Side-chain variants of a nanobody directed at a bacterial SnoaL-like domain-containing protein

The starting design is a nanobody (VHH) modelled against a bacterial SnoaL-like domain-containing protein. Its CDR3 loop reaches among largely hydrophobic side chains from the target's helices and strands, its framework pairs with one strand, and CDR1 and CDR2 rest mainly along a helix. All structures here are model-generated, and every effect on binding is predicted by scoring them rather than measured.

Target sequence: MTDNNKAILEKANAAIAKGDLDGFLAFCSDDTEWTYVGDITLTGKEAVRRYLETTNSEPPNFTVTNLIAEGDFLTALGDIIMKDKDGQPVRYAYCDVWRLRDGKLAELKAFVIKTNADD

Starting nanobody: DVQLVESGGGLVQAGGSLRLSCAASGFTLDVYVTYWGRQAPGKGREWVSGIKRKTDKTYYASSVKGRFTISRDNAKNTLYLQMNNLKPEDTALYYCATLDGSGWFALGIRSYWGQGTQVTVSS

Predicted starting complex, target first:
Amino acid sequence: MTDNNKAILEKANAAIAKGDLDGFLAFCSDDTEWTYVGDITLTGKEAVRRYLETTNSEPPNFTVTNLIAEGDFLTALGDIIMKDKDGQPVRYAYCDVWRLRDGKLAELKAFVIKTNADD
Amino acid sequence: DVQLVESGGGLVQAGGSLRLSCAASGFTLDVYVTYWGRQAPGKGREWVSGIKRKTDKTYYASSVKGRFTISRDNAKNTLYLQMNNLKPEDTALYYCATLDGSGWFALGIRSYWGQGTQVTVSS
């Protein structure tokens, strides 16, 4: 179970790394609920899809530093580089807490913190 | 700096219409990803509709598709949400937002939100 949950996210991340949004969402439940803590909740796979299409996304430049699994929960820690409005790279640390249900990504609570200090 | 001011909320009967406005300053709406969110009592803020910065392509949550229309007036630097056939479940504090960034993970704390405008739909 624990190793299977890590493999599910690793496969989903491989799809997103290629810009394959539908490939990522295939690992999500239809009622998947994504909460960006302190900001917004996306309820259901179609809301997630439409929101991400709104951002005109390019494949993200991200790393996974740690995967921590316990029961139905899987926490991914890492870093991501995104572009600001002027196209300049901005660094973020992230902590994604996933809950899996029936082998699908059912909930996300994401903590995304800008780290553009002198790192 | 970035400021967003929502207006146009109010009390309306079910089946009615409202047009929300979001006046932006400190940035231009056609340069940034912009969208509407709403927060019902006791719930988190939920995404409603967005408009793509490089095109005028519009996107909607399934709960509002066909009833709500997002639009942008670049001359007035104002984002609009036309809400038709309103339902009691549309009752919420409505916010406009912009992202300082792009990419699939350009969400969360990087959004700039207005103060919100209340929409109350009576049965």

Numbering is sequential along each chain and follows no antibody scheme. Binder Arg45 and Trp47 make backbone hydrogen bonds with target Thr41, while binder Ser111 and Trp113 hydrogen-bond to target Asp39. In CDR3, Trp104, Phe105 and Leu107 supply hydrophobic contacts. This design serves as the current lead until a variant outperforms it.

Step 1, Y59Q+F105D, gives a poorer predicted binder than the start. Binder Tyr59 normally lies along target Arg50, Glu53 and Thr54, and binder Phe105 against target Pro60 and Ile80. The variant cannot be placed reliably. Losing either ring could matter, as could putting a carboxylate among nonpolar groups, and neither change is kept.

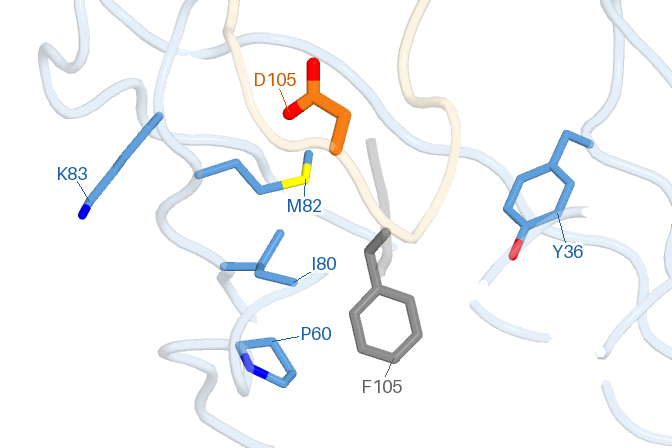
F105D laid onto the earlier pose near target Pro60 and Ile80, with the old side chain gray, the new one orange and target residues blue. Dashes in these pictures mark polar contacts in a single prediction; some don't hold up in repeat predictions, and the text doesn't count them.

In step 2, F105Y+L107G outperforms the start in silico and becomes the current lead. Binder Tyr105 spreads across target Tyr36, Ile80, Met82, Tyr94, Ala110 and Val112 and hydrogen-bonds to Asp96, which a phenylalanine ring cannot do. Binder position 107 trades packing against target Tyr36 and Tyr51 for a backbone hydrogen bond to Tyr51, and binder Gly103 gains a backbone bond with target Thr55. The hydroxyl may anchor the ring while glycine lets the loop settle, but their contributions are not separated.

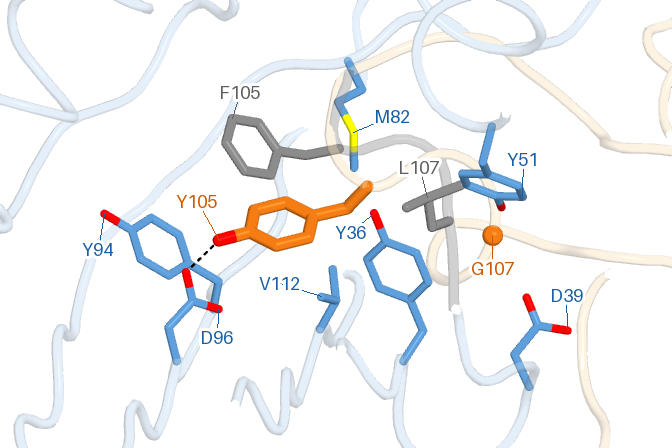
F105Y+L107G with target Tyr36, Tyr51, Tyr94 and Asp96.

Step 3 introduces G107V+I109P, which performs about the same as the current lead in silico and is not retained. Binder Val107 only grazes target Asp39, giving up the bond to Tyr51. Binder Pro109 has no persistent partner, whereas isoleucine rests on target Met82 and Tyr92. These lost contacts seem to contribute little.

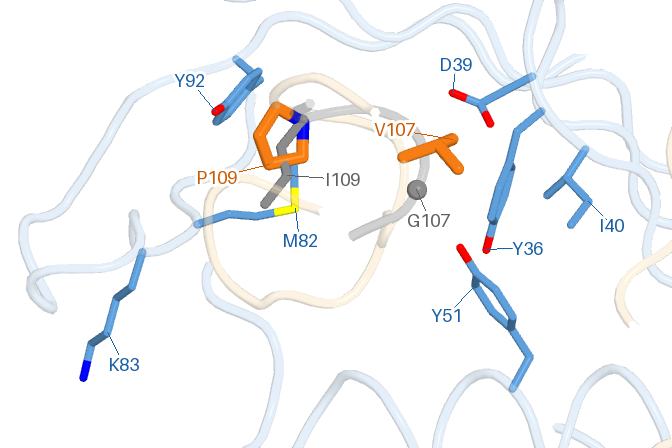
G107V+I109P with target Asp39, Tyr51, Met82 and Tyr92.

W104S, in step 4, underperforms in silico. Binder Trp104 sits among target Ile16, Leu21, Trp34, Leu52, Pro60 and Ile80, with backbone bonds to Tyr36 and Asn56. Serine meets only target Met82, the pose shifts, and binder Tyr105 loses its bond to target Asp96. The large indole appears both to fill a hydrophobic pocket and to hold its neighbor in position.

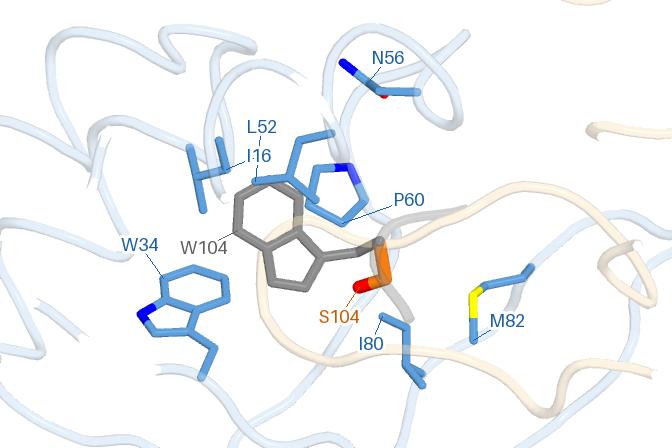
W104S with target Ile16, Trp34, Leu52 and Met82.

Step 5, K52N+W104Q, is also a poorer predicted binder than the current lead. Binder Asn52 preserves lysine's hydrogen bond to the backbone of target Glu53. Binder Gln104, like serine, leaves the pocket for target Met82, and the bonds from binder Gly103 and Tyr105 to target Thr55 and Asp96 disappear. Replacing tryptophan with a polar side chain is the likelier cause.

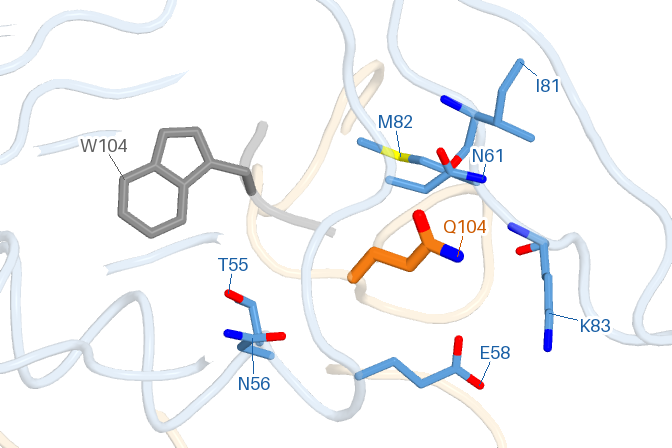
W104Q near target Thr55, Asn56 and Met82, with the old binder laid onto the new pose.

With V33S+I109W in step 6, predicted binding is essentially unchanged, so the current lead stands. Binder position 33 exchanges packing on target Thr54 and Thr55 for a hydrogen bond to the Thr54 backbone. Binder Trp109 stays against target Met82 and Tyr92 and adds a bond to the latter, but binder Ser111 releases target Asp39. Gains and losses may cancel.

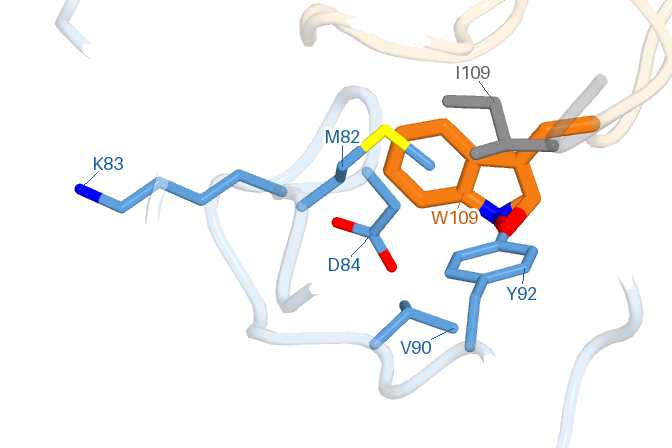
I109W with target Met82 and Tyr92.

Step 7 tests Y35N, a better predicted binder that becomes the current lead. Binder Tyr35 presses against target Ile40 and Tyr51, whereas asparagine just brushes Tyr51. Elsewhere, binder Asp100 and Arg110 gain hydrogen bonds to the backbones of target Lys85 and Lys83, respectively. Since local contact decreases, the benefit is probably indirect, with removal of the bulky ring letting CDR3 sit differently.

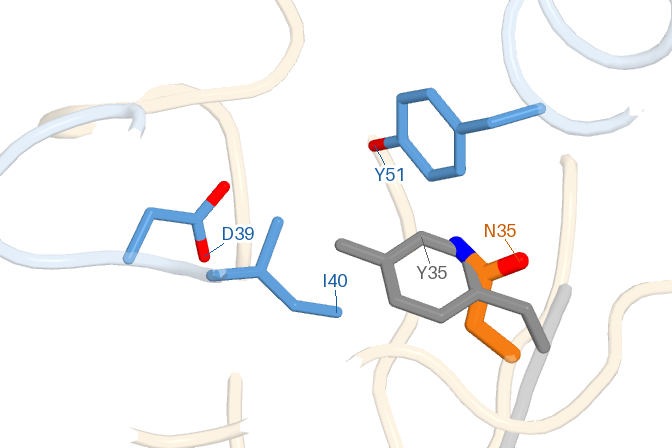
Y35N with target Asp39, Ile40 and Tyr51.

In step 8, G103Y underperforms the current lead in silico. Binder Gly103 hydrogen-bonds through its backbone to target Thr55, while tyrosine instead leans on target Met82. Binder Trp104 also loses contact with target Phe24 and Trp34 and its bond to Tyr36. Glycine probably permits a close approach or backbone turn that seats the tryptophan.

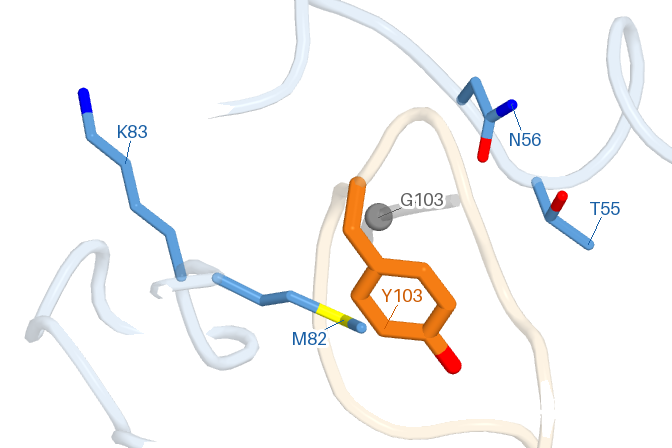
G103Y with target Thr55, Asn56 and Met82.

G103K+A106V, step 9, is a far poorer predicted binder. Binder Lys103 forms a salt bridge with target Asp39 and takes over the packing on Tyr36 and Tyr51 from binder Ala106. Valine at 106 moves to target Phe62, Ile80 and Tyr94. Meanwhile, binder Trp104 loses target Leu21, and binder Ser102 its backbone pairing with target Lys83. The new contacts apparently cannot pay for a rearranged loop.

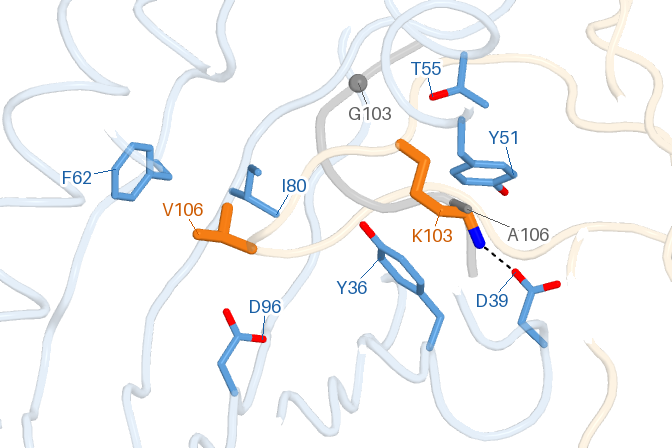
G103K+A106V with target Tyr36, Asp39, Tyr51, Phe62 and Ile80.

Step 10, G103R+S111D, underperforms by a wide margin in silico. In the current lead, binder Gly103 bonds to target Thr55 and binder Ser111 to target Asp39. The variant has no dependable placement, so its contacts offer no explanation. Arginine might crowd the turn, and aspartate might repel target Asp39.

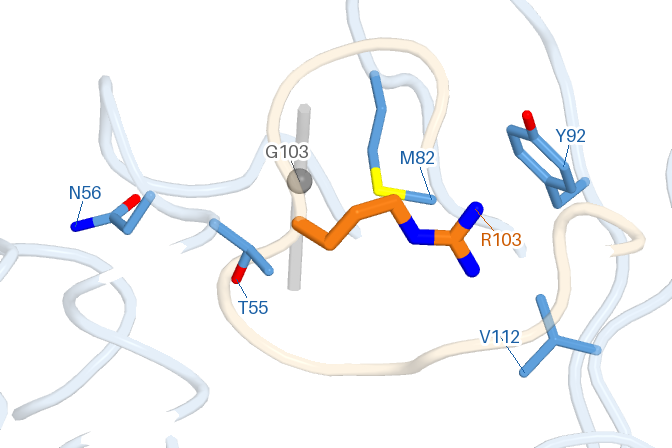
G103R with target Thr55, Asn56 and Met82.

Y59R alone, in step 11, yields a much poorer predicted binder. The ring of binder Tyr59 covers target Arg50, Glu53 and Thr54, and with arginine the model finds no convincing arrangement. Although arginine could in principle pair with target Glu53, it would also approach the positive Arg50. This helix face seems to prefer a flat, neutral ring.

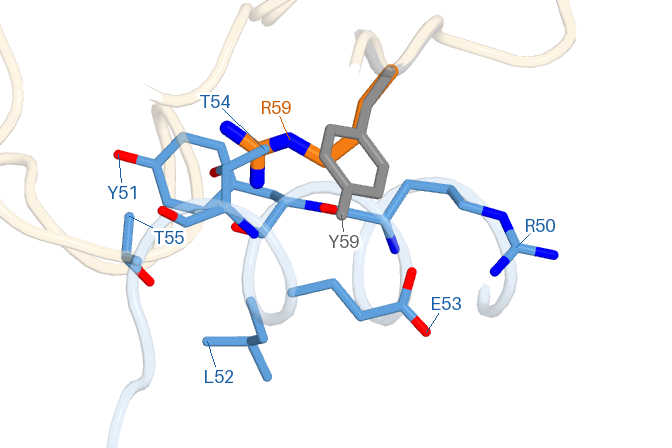
Y59R laid onto the earlier pose beside target Arg50, Glu53 and Thr54.

Step 12, V33T, is about level with the current lead in silico and is not carried forward. Binder Val33 now only skims target Thr54 and Thr55. The similarly shaped threonine adds a hydrogen bond to the target Thr54 backbone, while binder Arg110 loses its bond to target Lys83. As in step 6, a hydroxyl here brings no evident net gain.

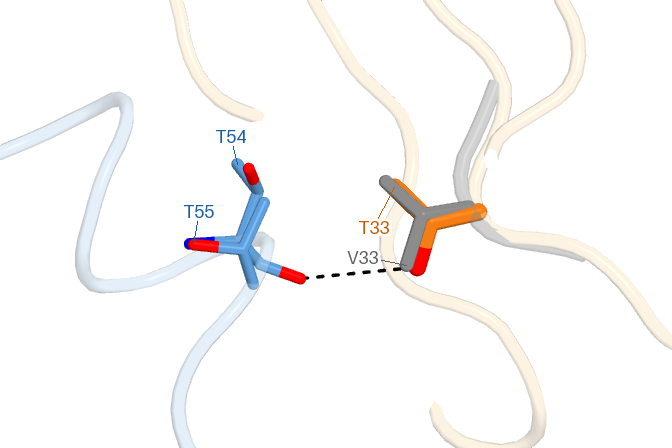
V33T with target Thr54 and Thr55.

In step 13, K52H+Y105F strongly underperforms in silico. Binder His52 lacks lysine's bond to the target Glu53 backbone. Binder Phe105 gives up tyrosine's broad packing and its bond to target Asp96, making only glancing contact with Tyr36 and Pro60. Binder Gly103 and Trp104 lose contacts too. This supports an anchoring role for the hydroxyl, although histidine may share the blame.

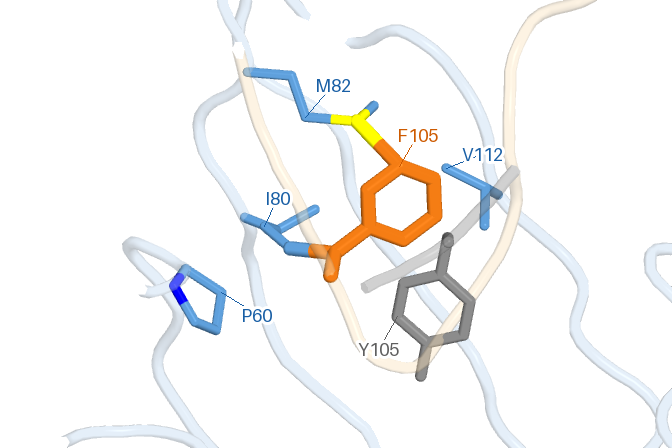
Y105F near target Pro60, Ile80, Met82 and Val112, with the old binder laid onto the new pose.

Step 14 brings D100R+G101I, a far poorer predicted binder. Binder Arg100, like aspartate, bonds to the target Lys85 backbone, but does so through its own backbone. Binder Ile101 packs against target Met82, Lys83 and Asp84, a stretch that glycine hardly reaches, and binder Arg110 loses its bond to target Lys83. The contacts do not explain so large a drop; positive charge near the target's lysines or reduced loop flexibility may contribute.

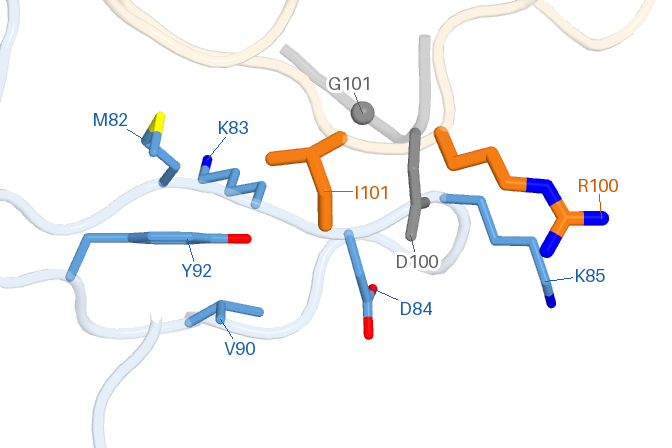
D100R+G101I with target Met82, Lys83, Asp84 and Lys85.

N35L+S102D, in step 15, outperforms the current lead in silico and replaces it. Binder Leu35 rests against target Tyr51 more fully than asparagine does, without the bulk of tyrosine. Binder Asp102 retains serine's backbone pairing with target Lys83 and adds a hydrogen bond to target Ser57. Either change, or both, could account for the gain.

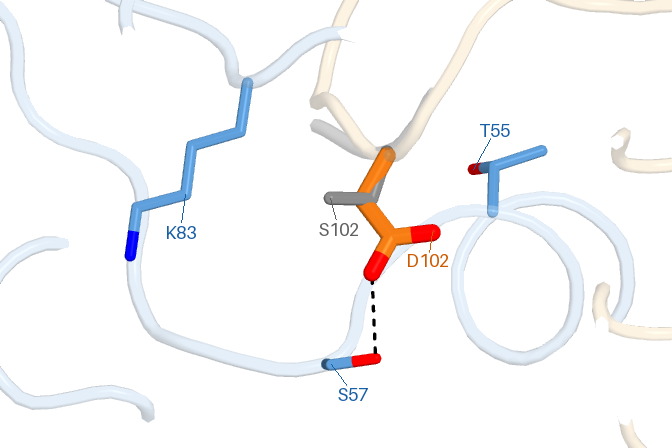
S102D with target Thr55, Ser57 and Lys83.

In step 16, L99P+G107I gives a much poorer predicted binder. Binder Leu99 lightly touches target Tyr51 and Thr55, whereas proline keeps no stable contact. Binder Ile107 lies against target Tyr36 and Tyr51, where glycine merely grazes Asp39, but binder Leu35 loses target Tyr51 and binder Arg53 loses target Lys85. Proline may distort the base of CDR3, or isoleucine may displace binder Leu35.

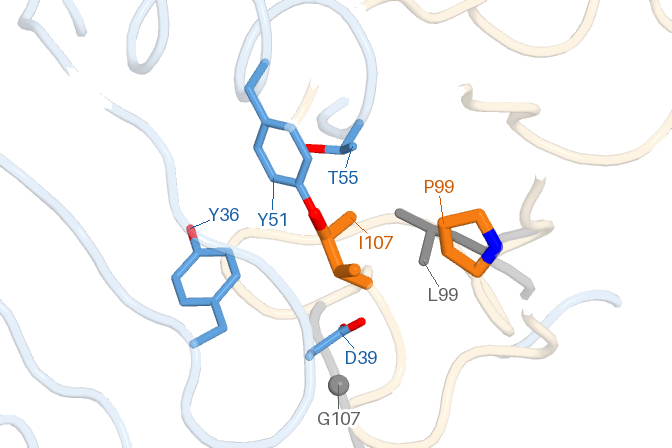
L99P+G107I near target Tyr36, Tyr51 and Thr55, with the old binder laid onto the new pose.

The highest-ranked design is that of step 15, which differs from the start by Y35L+S102D+F105Y+L107G. It is a far better predicted binder than the start, and its interface is modelled with confidence.

Final nanobody: DVQLVESGGGLVQAGGSLRLSCAASGFTLDVYVTLWGRQAPGKGREWVSGIKRKTDKTYYASSVKGRFTISRDNAKNTLYLQMNNLKPEDTALYYCATLDGDGWYAGGIRSYWGQGTQVTVSS

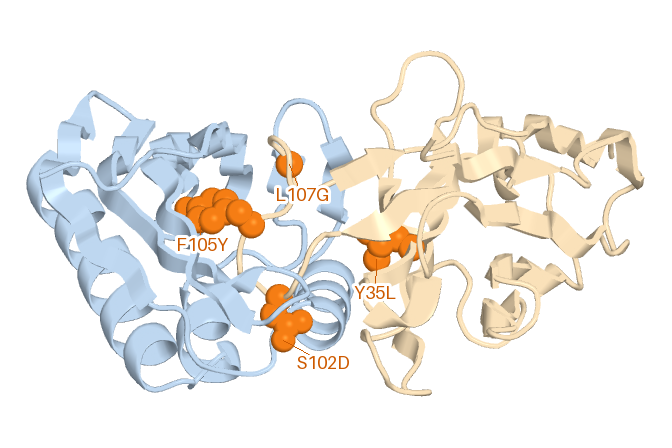
The whole final complex, with the target pale blue, the binder pale orange and side chains that differ from the start as orange spheres.

Against this target, the predictions favor a CDR3 built around binder Gly103, Trp104 and Tyr105: no side chain where the backbone meets target Thr55, a large aromatic in the hydrophobic pocket, and a ring whose hydroxyl can reach target Asp96. They also favor binder Tyr59 on the helix and a residue smaller than tyrosine at binder position 35. Binder Leu35, Asp102 and Gly107 belong to the best combination, though none is tested alone. Binder Arg45, Trp47 and Trp113 hold the target strand from Asp39 to Thr41 in both the starting and final models but are never varied, while binder positions 33 and 109 tolerate varied side chains.

The predictions disfavor polar replacements for binder Trp104, bulky residues at 103 and arginine at 59. Paired changes also suggest caution with binder positions 99 to 101 and with an acid facing target Asp39. Added contacts, even a salt bridge, are not expected to help if they unseat the central aromatic residues.